# Reading a minibinder's interface with a CBS domain-containing protein

The starting design is a 65-residue minibinder with three helices, set against a CBS domain-containing protein from Pseudomonadota. Its second and third helices form most of the interface, while the first reaches the target's tail. All structures and binding effects described here are computed, and none has been measured.

Target sequence: MLVDRVVPIAHKRLATIGYDAPLLKAARLLGGSSDLVVVCGPDGHLKGVITKTDIVRQVGRCQGSTCQIAVSSVMTEDVVICRPTDWLHDVWSIMKERRLKNIPVTDAESRPIGVLNARDALEALMLEVEQEETLLRDYVMCVGYR

Starting binder sequence: QSPDEIALERLQNSPPWRRLDRLYRELIAAYRFEYGEGSPELNRLEARRGRMNREILELAGISPQ

Here is the predicted structure of the unmutated complex.
């Protein structure tokens, strides 16, 4: 199964922000339903990611009053990404090895098109299993296996 | 080797069986990592695999041993 099969689900998780936007804006996105915010440059290319952990770490450094700094000064730049053409099980193995719950999905131009969550990946793999169960059931019934 | 044992060997060597078996092994390993050994999610998945295997043997007319 390719990552392409889960792009529609991953797209629903996509949240983006400009690299010079204030950190508070990223915090609002993360306080809602987003677990990872993708930081983009002016050309729409992925430059980094921000998580709740990044926000908490920065707040611990502030004297409690301001996070008017740009997201680019807080973001993680060394980002593990995947593409629709990648095999989903390979991507999941990388997520497991690196202990990542979420990774960006990008197109060939490094533009973000979604955020893949580890549990959504497992649900997609379960759908593949269900399809193969149907095929095996049909095979056995149609071939008259005796 | 009994006729049921021969039929079971043929079934388990068939491409659709091998594809599903591979997918289940991969999925169980992934569930074990994400949810943990002994988790309800993993237990339910392993139980589903067992039920599916029994259903397939019944459909094939093979007696489980």
């Amino acid at each position: 199964m390719l990552v392409d099969r889960v792009v529609p689900i991953a797209h629903k998780r996509l949240a983006t922000i400009g690299y010079d936007a204030p950190l508070l804006k990223a915090a609002r996105l993360l306080g809602g339903s987003s677990d990872l915010v993708v930081v983009c440059g002016p050309d729409g290319h992925l430059k980094g990611v921000i998580t709740k952990t990044d926000i908490v770490r920065q707040v611990g450094r502030c004297q409690g009053s301001t996070c008017q700094i740009a997201v680019s000064s807080v973001m993680t730049e060394d980002v593990v990404i995947c593409r629709p053409t990648d095999w989903l099980h390979d991507v999941w193995s990388i997520m497991k090895e690196r202990r990542l719950k979420n990774i960006p999905v990008t197109d060939a131009e490094s533009r973000p098109i979604g955020v893949l969550n580890a549990r959504d990946a497992l649900e997609a793999l379960m759908l593949e299993v269900e399809q193969e169960e149907t095929l095996l059931r049909d095979y056995v019934m149609c071939v008259g296996y005796r | 080797q009994s006729p049921d044992e021969i039929a079971l060997e043929r079934l388990q060597n068939s491409p659709p069986w091998r594809r599903l078996d591979r997918l289940y092994r991969e999925l169980i390993a992934a569930y074990r990592f994400e949810y943990g050994e002994g988790s309800p999610e993993l237990n339910r998945l392993e139980a589903r695999r067992g039920r599916m295997n029994r259903e397939i043997l019944e459909l094939a007319g093979i007696s489980p041993q």

The binder's second helix runs along a helical stretch of the target, from Tyr139 and Leu136 past Val129 and Met126 to Leu122 and Arg119, and also meets target Trp92 and Lys96. From the third helix, binder Arg48 and Glu55 form salt bridges with target Glu133 and Arg137, respectively.

Each variant carries replacements in the binder and is compared with the reference, the best design so far.

## Along the second and third helices

What do Y24D and F33Q, both in the second helix, do together?

Prediction: The modelled interface is about as good as before, and the starting design remains the reference. Binder Tyr24 rests against target Val129 and hydrogen-bonds to Glu133, whereas the short Asp24 only grazes Val129. Binder Gln33 keeps the phenylalanine's contact with target Lys96 but loses Trp92. The contacts do not explain why these losses are tolerated.

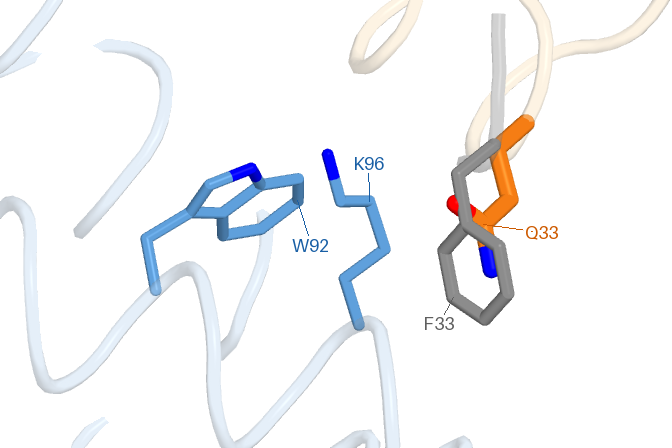
F33Q beside target Trp92 and Lys96, with the old side chain in gray, the new one in orange and target residues in blue. Here and below, any dashes link polar atoms that lie close in one sampled model; the discussion ignores those that don't recur across predictions.

How does M52V, in the third helix, fare?

Prediction: Predicted affinity holds steady, and the replacement is not kept. Binder Met52 spans target Glu133 and Arg137, while the shorter valine reaches only Glu133. A backbone hydrogen bond from binder Gly61 to target Arg146 also disappears. Neither lost contact seems essential here.

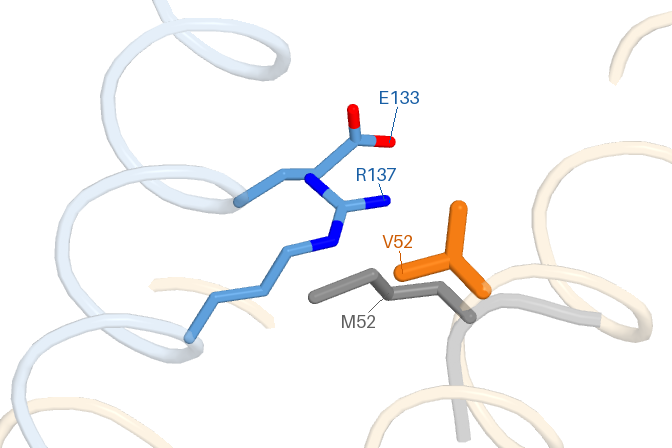
M52V with target Glu133 and Arg137.

What follows from A30E in the second helix?

Prediction: Binding is predicted to stay about the same, so the reference stands. Binder Ala30 touches target Trp92. Glutamate adds a hydrogen bond to that ring, reaches target Leu122 and forms a salt bridge with Lys96. The cost of taking a charged group partly out of water may offset these gains.

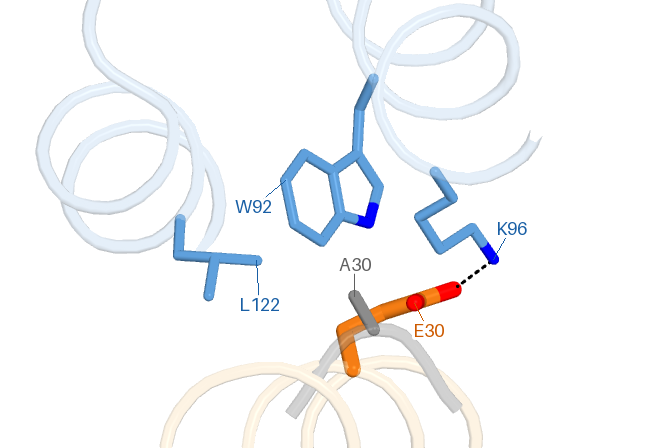
A30E among target Trp92, Lys96 and Leu122.

What is the effect of E55R, a charge reversal in the third helix?

Prediction: Computed binding is essentially unchanged, and Glu55 stays. The binder's glutamate pairs with target Arg137, while arginine finds no steady partner, and the bond from binder Gly61 to target Arg146 is lost too. The salt bridge may be worth little because water competes for both charges.

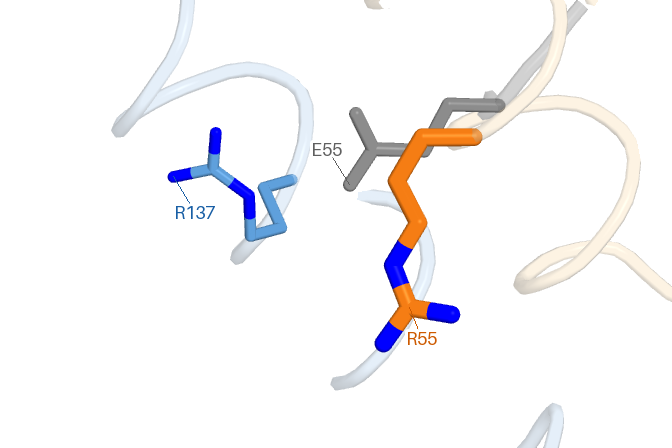
E55R and target Arg137.

How do L11R in the first helix and I56F in the third compare with the reference?

Prediction: Predicted affinity is comparable, and neither is carried forward. Binder Arg11 gives up the leucine's contact with target Tyr145. Binder Phe56 keeps the isoleucine's partners, target Leu136 and Arg137, and adds Glu133. Elsewhere, binder Leu59 leaves target Arg137 and binder Gly61 loses its hydrogen bond. Gains and losses may cancel, or each may be small.

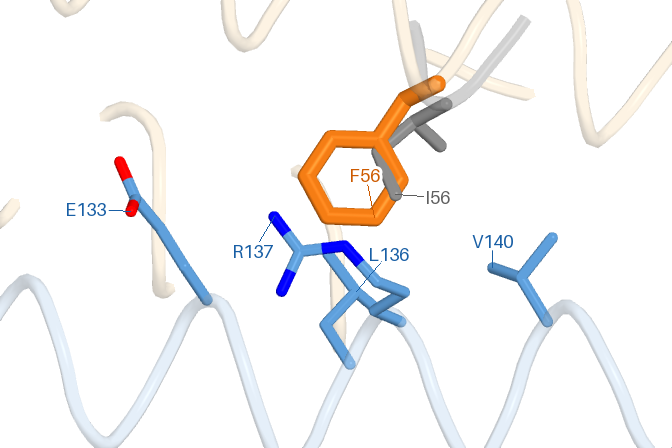
I56F with target Glu133, Leu136, Arg137 and Val140.

## The periphery and the target's tail

What happens with E41P in the third helix and S63N in the loop beyond it?

Prediction: The modelled interface neither improves nor deteriorates appreciably, and the reference is retained. Neither position has a lasting contact with the target before or after, which probably explains the indifference.

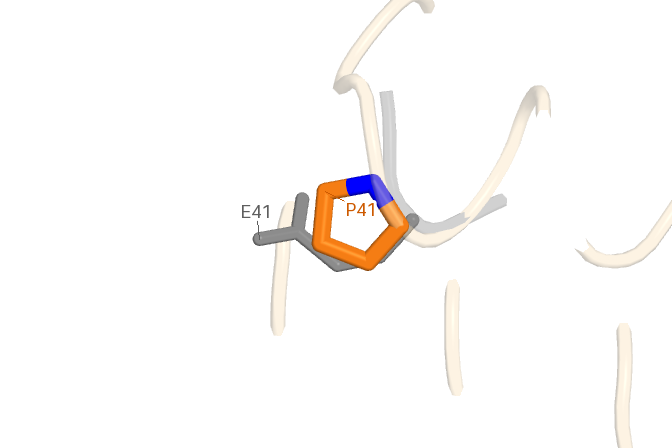
E41P, with no target residue near enough to be drawn.

What comes of S14T, in the loop after the first helix, with A60L in the third?

Prediction: Predicted affinity increases, and this variant becomes the reference. Binder Thr14 lies against target Tyr139, as serine does. Binder Ala60 only brushes target Val140, Tyr145 and Arg146, whereas leucine settles against Val140.

Binder Leu11 also shifts from target Tyr145 to Tyr139 and Val140, and binder Leu20 gains target Leu136. Binder Ile56 loses target Arg137, and binder Gly61 its hydrogen bond. Better nonpolar packing plausibly accounts for the gain, but neither replacement can be credited alone.

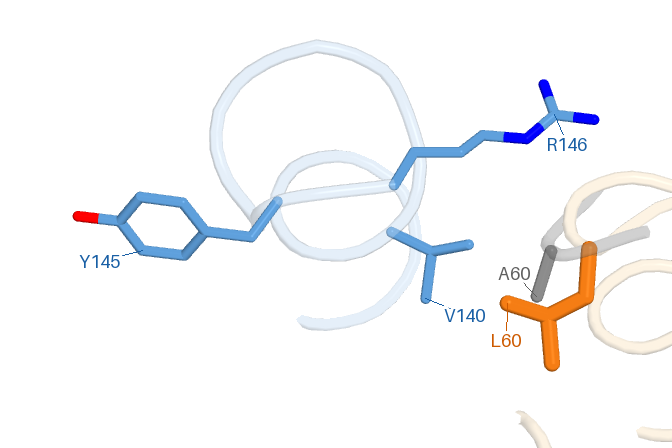
A60L near target Val140, Tyr145 and Arg146.

## Around the target's charged side chains

How does M52H in the third helix affect binding?

Prediction: It is predicted to impair binding and is dropped. Histidine keeps the methionine's contact with target Glu133 but not Arg137. Binder Glu55 also stops leaning on Arg137, although binder Ile56 regains it and binder Arg48 gains a salt bridge to target Glu130. Valine at position 52 loses Arg137 without penalty in the earlier reference, so histidine's polar, rigid ring is a likelier cause than that lost contact.

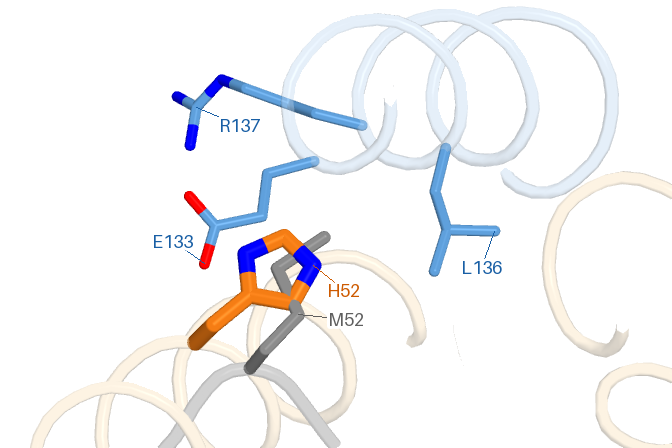
M52H with target Glu133, Leu136 and Arg137.

What results from R19K in the second helix and R48E in the third?

Prediction: The modelled interface deteriorates, so both arginines stay. Binder Lys19 preserves the salt bridge to target Glu132. Binder Arg48 lies along target Met126 and Glu130 and pairs with Glu133, while Glu48 loses these contacts and brings a negative charge close to Glu130. Repulsion is a plausible cause, though this pair does not separate the replacements.

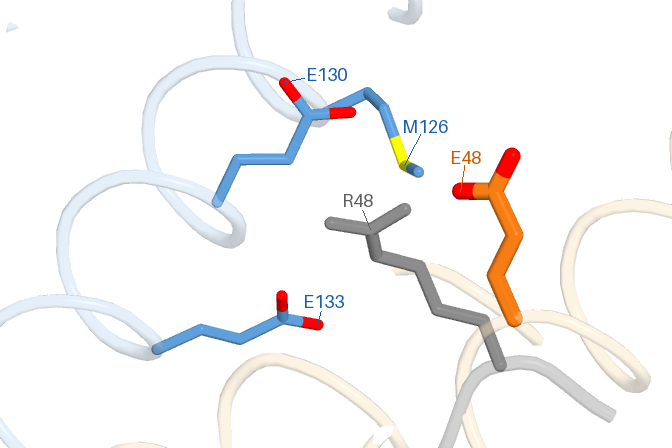
R48E facing target Met126, Glu130 and Glu133.

And what does R48E do alone?

Prediction: Predicted affinity decreases sharply, and the reference is unchanged. The arginine's contacts vanish again, and binder Glu48 now sits near the like charge of target Glu133. Binder Glu34 also loses a salt bridge to target Lys101. This acidic patch appears to suit a positive partner and repel a negative one. The contacts do not establish why the penalty is milder alongside R19K.

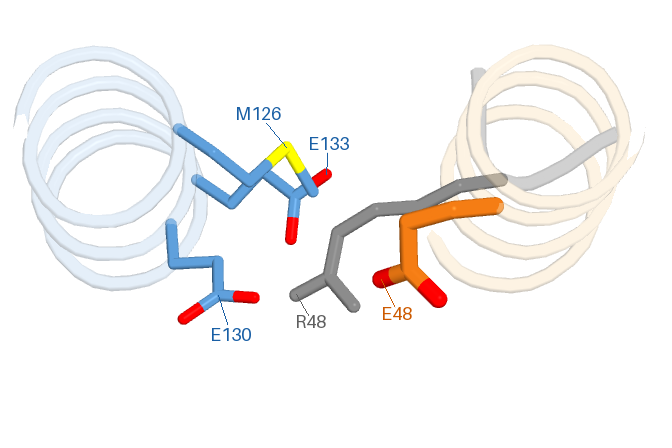
R48E with target Met126, Glu130 and Glu133.

How do L20M and E34D, both in the second helix, fare?

Prediction: The pair is predicted to diminish binding greatly and is discarded. Binder Leu20 touches target Glu132, Glu133 and Leu136, but methionine retains only Leu136. Binder Glu34 bridges to target Lys101 and Arg119, while aspartate, a carbon shorter, keeps Arg119 and nearby Leu122 but misses Lys101. Binder Phe33 also slips off target Trp92. Shape and reach seem to matter even when chemical class is conserved, though each replacement's share is unknown.

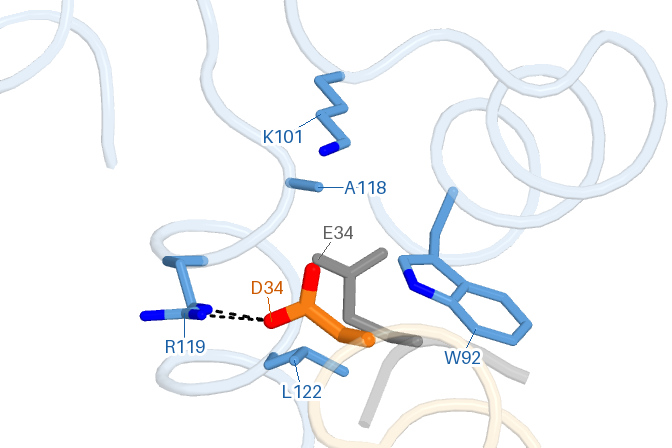
E34D among target Trp92, Lys101, Ala118, Arg119 and Leu122.

## The nonpolar surface and its rim

What is the combined effect of L23A and F33E in the second helix and L59K and L60A in the third?

Prediction: Predicted affinity decreases, and none is kept. Binder Ala23 trades the leucine's contacts with target Glu128 and Glu132 for Val129. Binder Glu33 stays by target Lys96 but loses Trp92. Binder Lys59 still meets target Met141, while binder Ala60 only skims target Val140.

Binder Leu11 also parts from target Tyr139 and Val140, and binder Leu45 from target Met126. A widespread loss of nonpolar packing is a reasonable explanation, with no single replacement identifiable as the cause.

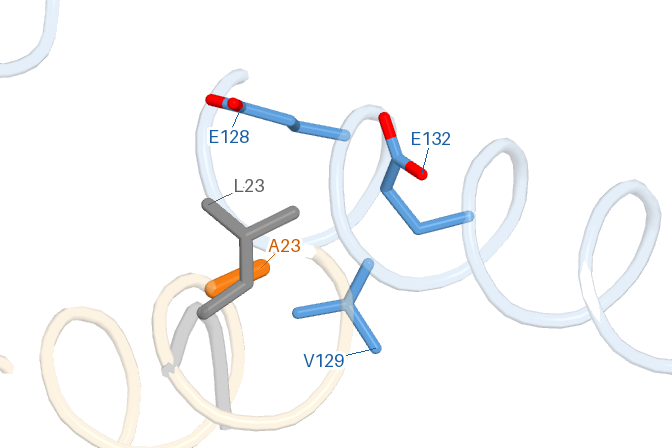
L23A beside target Glu128, Val129 and Glu132.

What does F33Y, which adds a hydroxyl in the second helix, do?

Prediction: It is predicted to boost binding and joins the reference. Both rings rest against target Trp92 and Lys96, so the immediate comparison shows no new contact. A later model containing binder Tyr33 shows it hydrogen-bonding to the backbone of target Lys96, which suggests how the hydroxyl may help while the ring's packing is preserved.

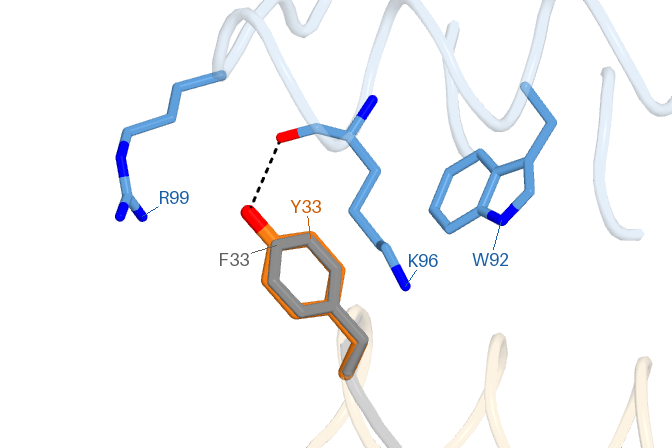
F33Y with target Trp92, Lys96 and Arg99.

What follows when L27M in the second helix accompanies I56V, L59A and L60A in the third?

Prediction: The modelled interface improves, and all four pass into the reference. Binder Met27 keeps the leucine's contacts with target Leu125, Met126 and Val129 and extends to Leu122. Nearby, binder Leu23 gains target Val129, and binder Tyr31 gains target Met126.

Binder Val56 still touches target Leu136. Binder Ala59 loses target Arg137 and scarcely reaches Val140 and Met141, while binder Ala60 keeps target Tyr145 but loses Val140. Binder Leu11 leaves target Tyr139 and Val140, and binder Arg48 leaves target Glu130.

A flexible methionine may fit the central nonpolar patch better, but no variant isolates it. Leucine at binder position 60 is evidently dispensable in this combination.

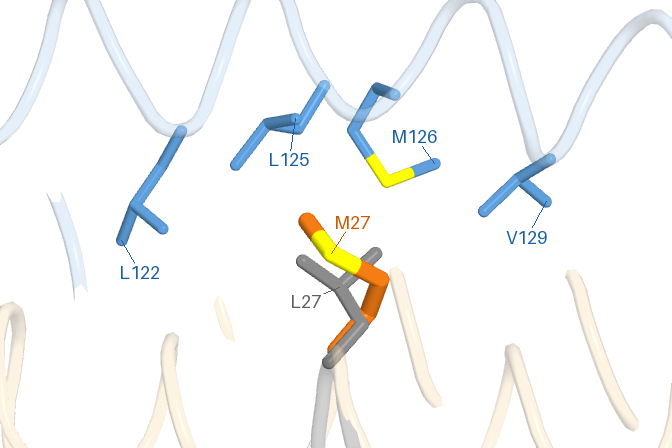
L27M against target Leu122, Leu125, Met126 and Val129.

How do R19T in the second helix and A59D in the third compare?

Prediction: Predicted affinity stays level, and neither is adopted. Binder Thr19 still touches target Glu132 but cannot form the arginine's salt bridge. Binder Asp59, replacing a loosely engaged alanine, pairs with target Arg137 and contacts Met141. The new bridge may compensate for the old one and for lost packing elsewhere, including that of binder Arg48 against target Met126.

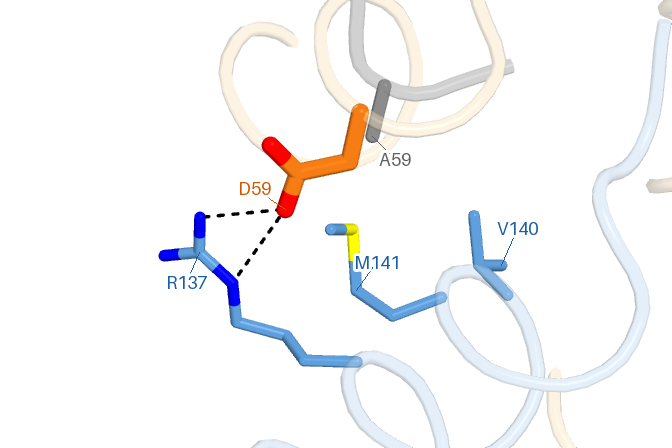
A59D near target Arg137, Val140 and Met141.

What does E26T in the second helix do?

Prediction: Expected binding is much the same, and the reference keeps Glu26. Glutamate and threonine both make only glancing contact with target His89, so this position probably contributes little.

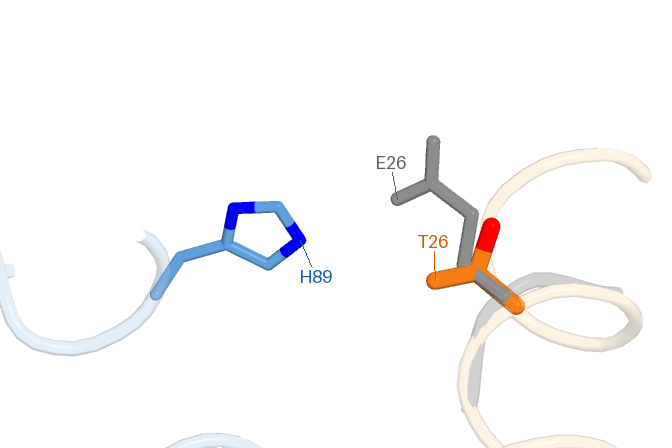
E26T beside target His89.

## The interface as a whole

The best design carries S14T, L27M, F33Y, I56V and L59A, with position 60 back at alanine. Its predicted binding is far better than that of the start, and its interface is modelled with confidence.

Final binder sequence: QSPDEIALERLQNTPPWRRLDRLYREMIAAYRYEYGEGSPELNRLEARRGRMNREVLEAAGISPQ

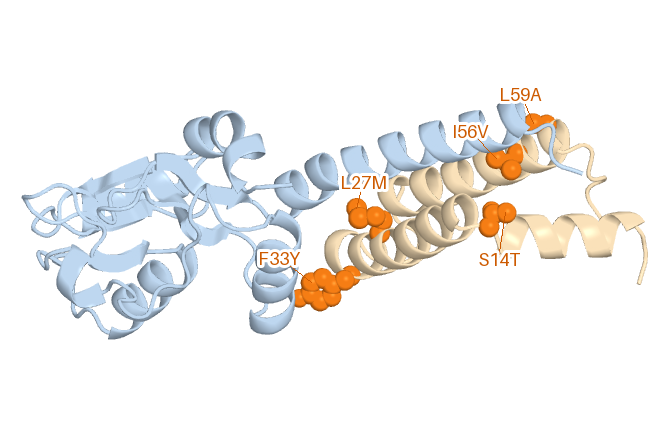
The whole final complex, with the target in pale blue, the binder in pale orange and side chains that differ from the start as orange spheres.

The predictions favor a binder that covers the target's nonpolar strip from Leu122 to Leu136 with hydrophobic side chains, here Leu20, Leu23, Met27 and Val56. They favor tyrosine at binder position 33, against target Trp92 and Lys96, and a positive arginine at position 48, opposite target Glu133. Glutamate at binder position 34 appears to have the reach for both target Lys101 and Arg119. Support for Tyr33 and Arg48 comes from single replacements, whereas Thr14, Leu20, Met27, Glu34, Val56 and Ala59 are tested only in combinations.

The predictions argue against a negative charge at binder position 48, histidine at 52, L20M combined with E34D, and stripping nonpolar bulk from positions 23, 33, 59 and 60 together. Binder positions 26, 30, 41, 55 and 63 tolerate the replacements tried, and an added salt bridge does not by itself ensure higher predicted affinity.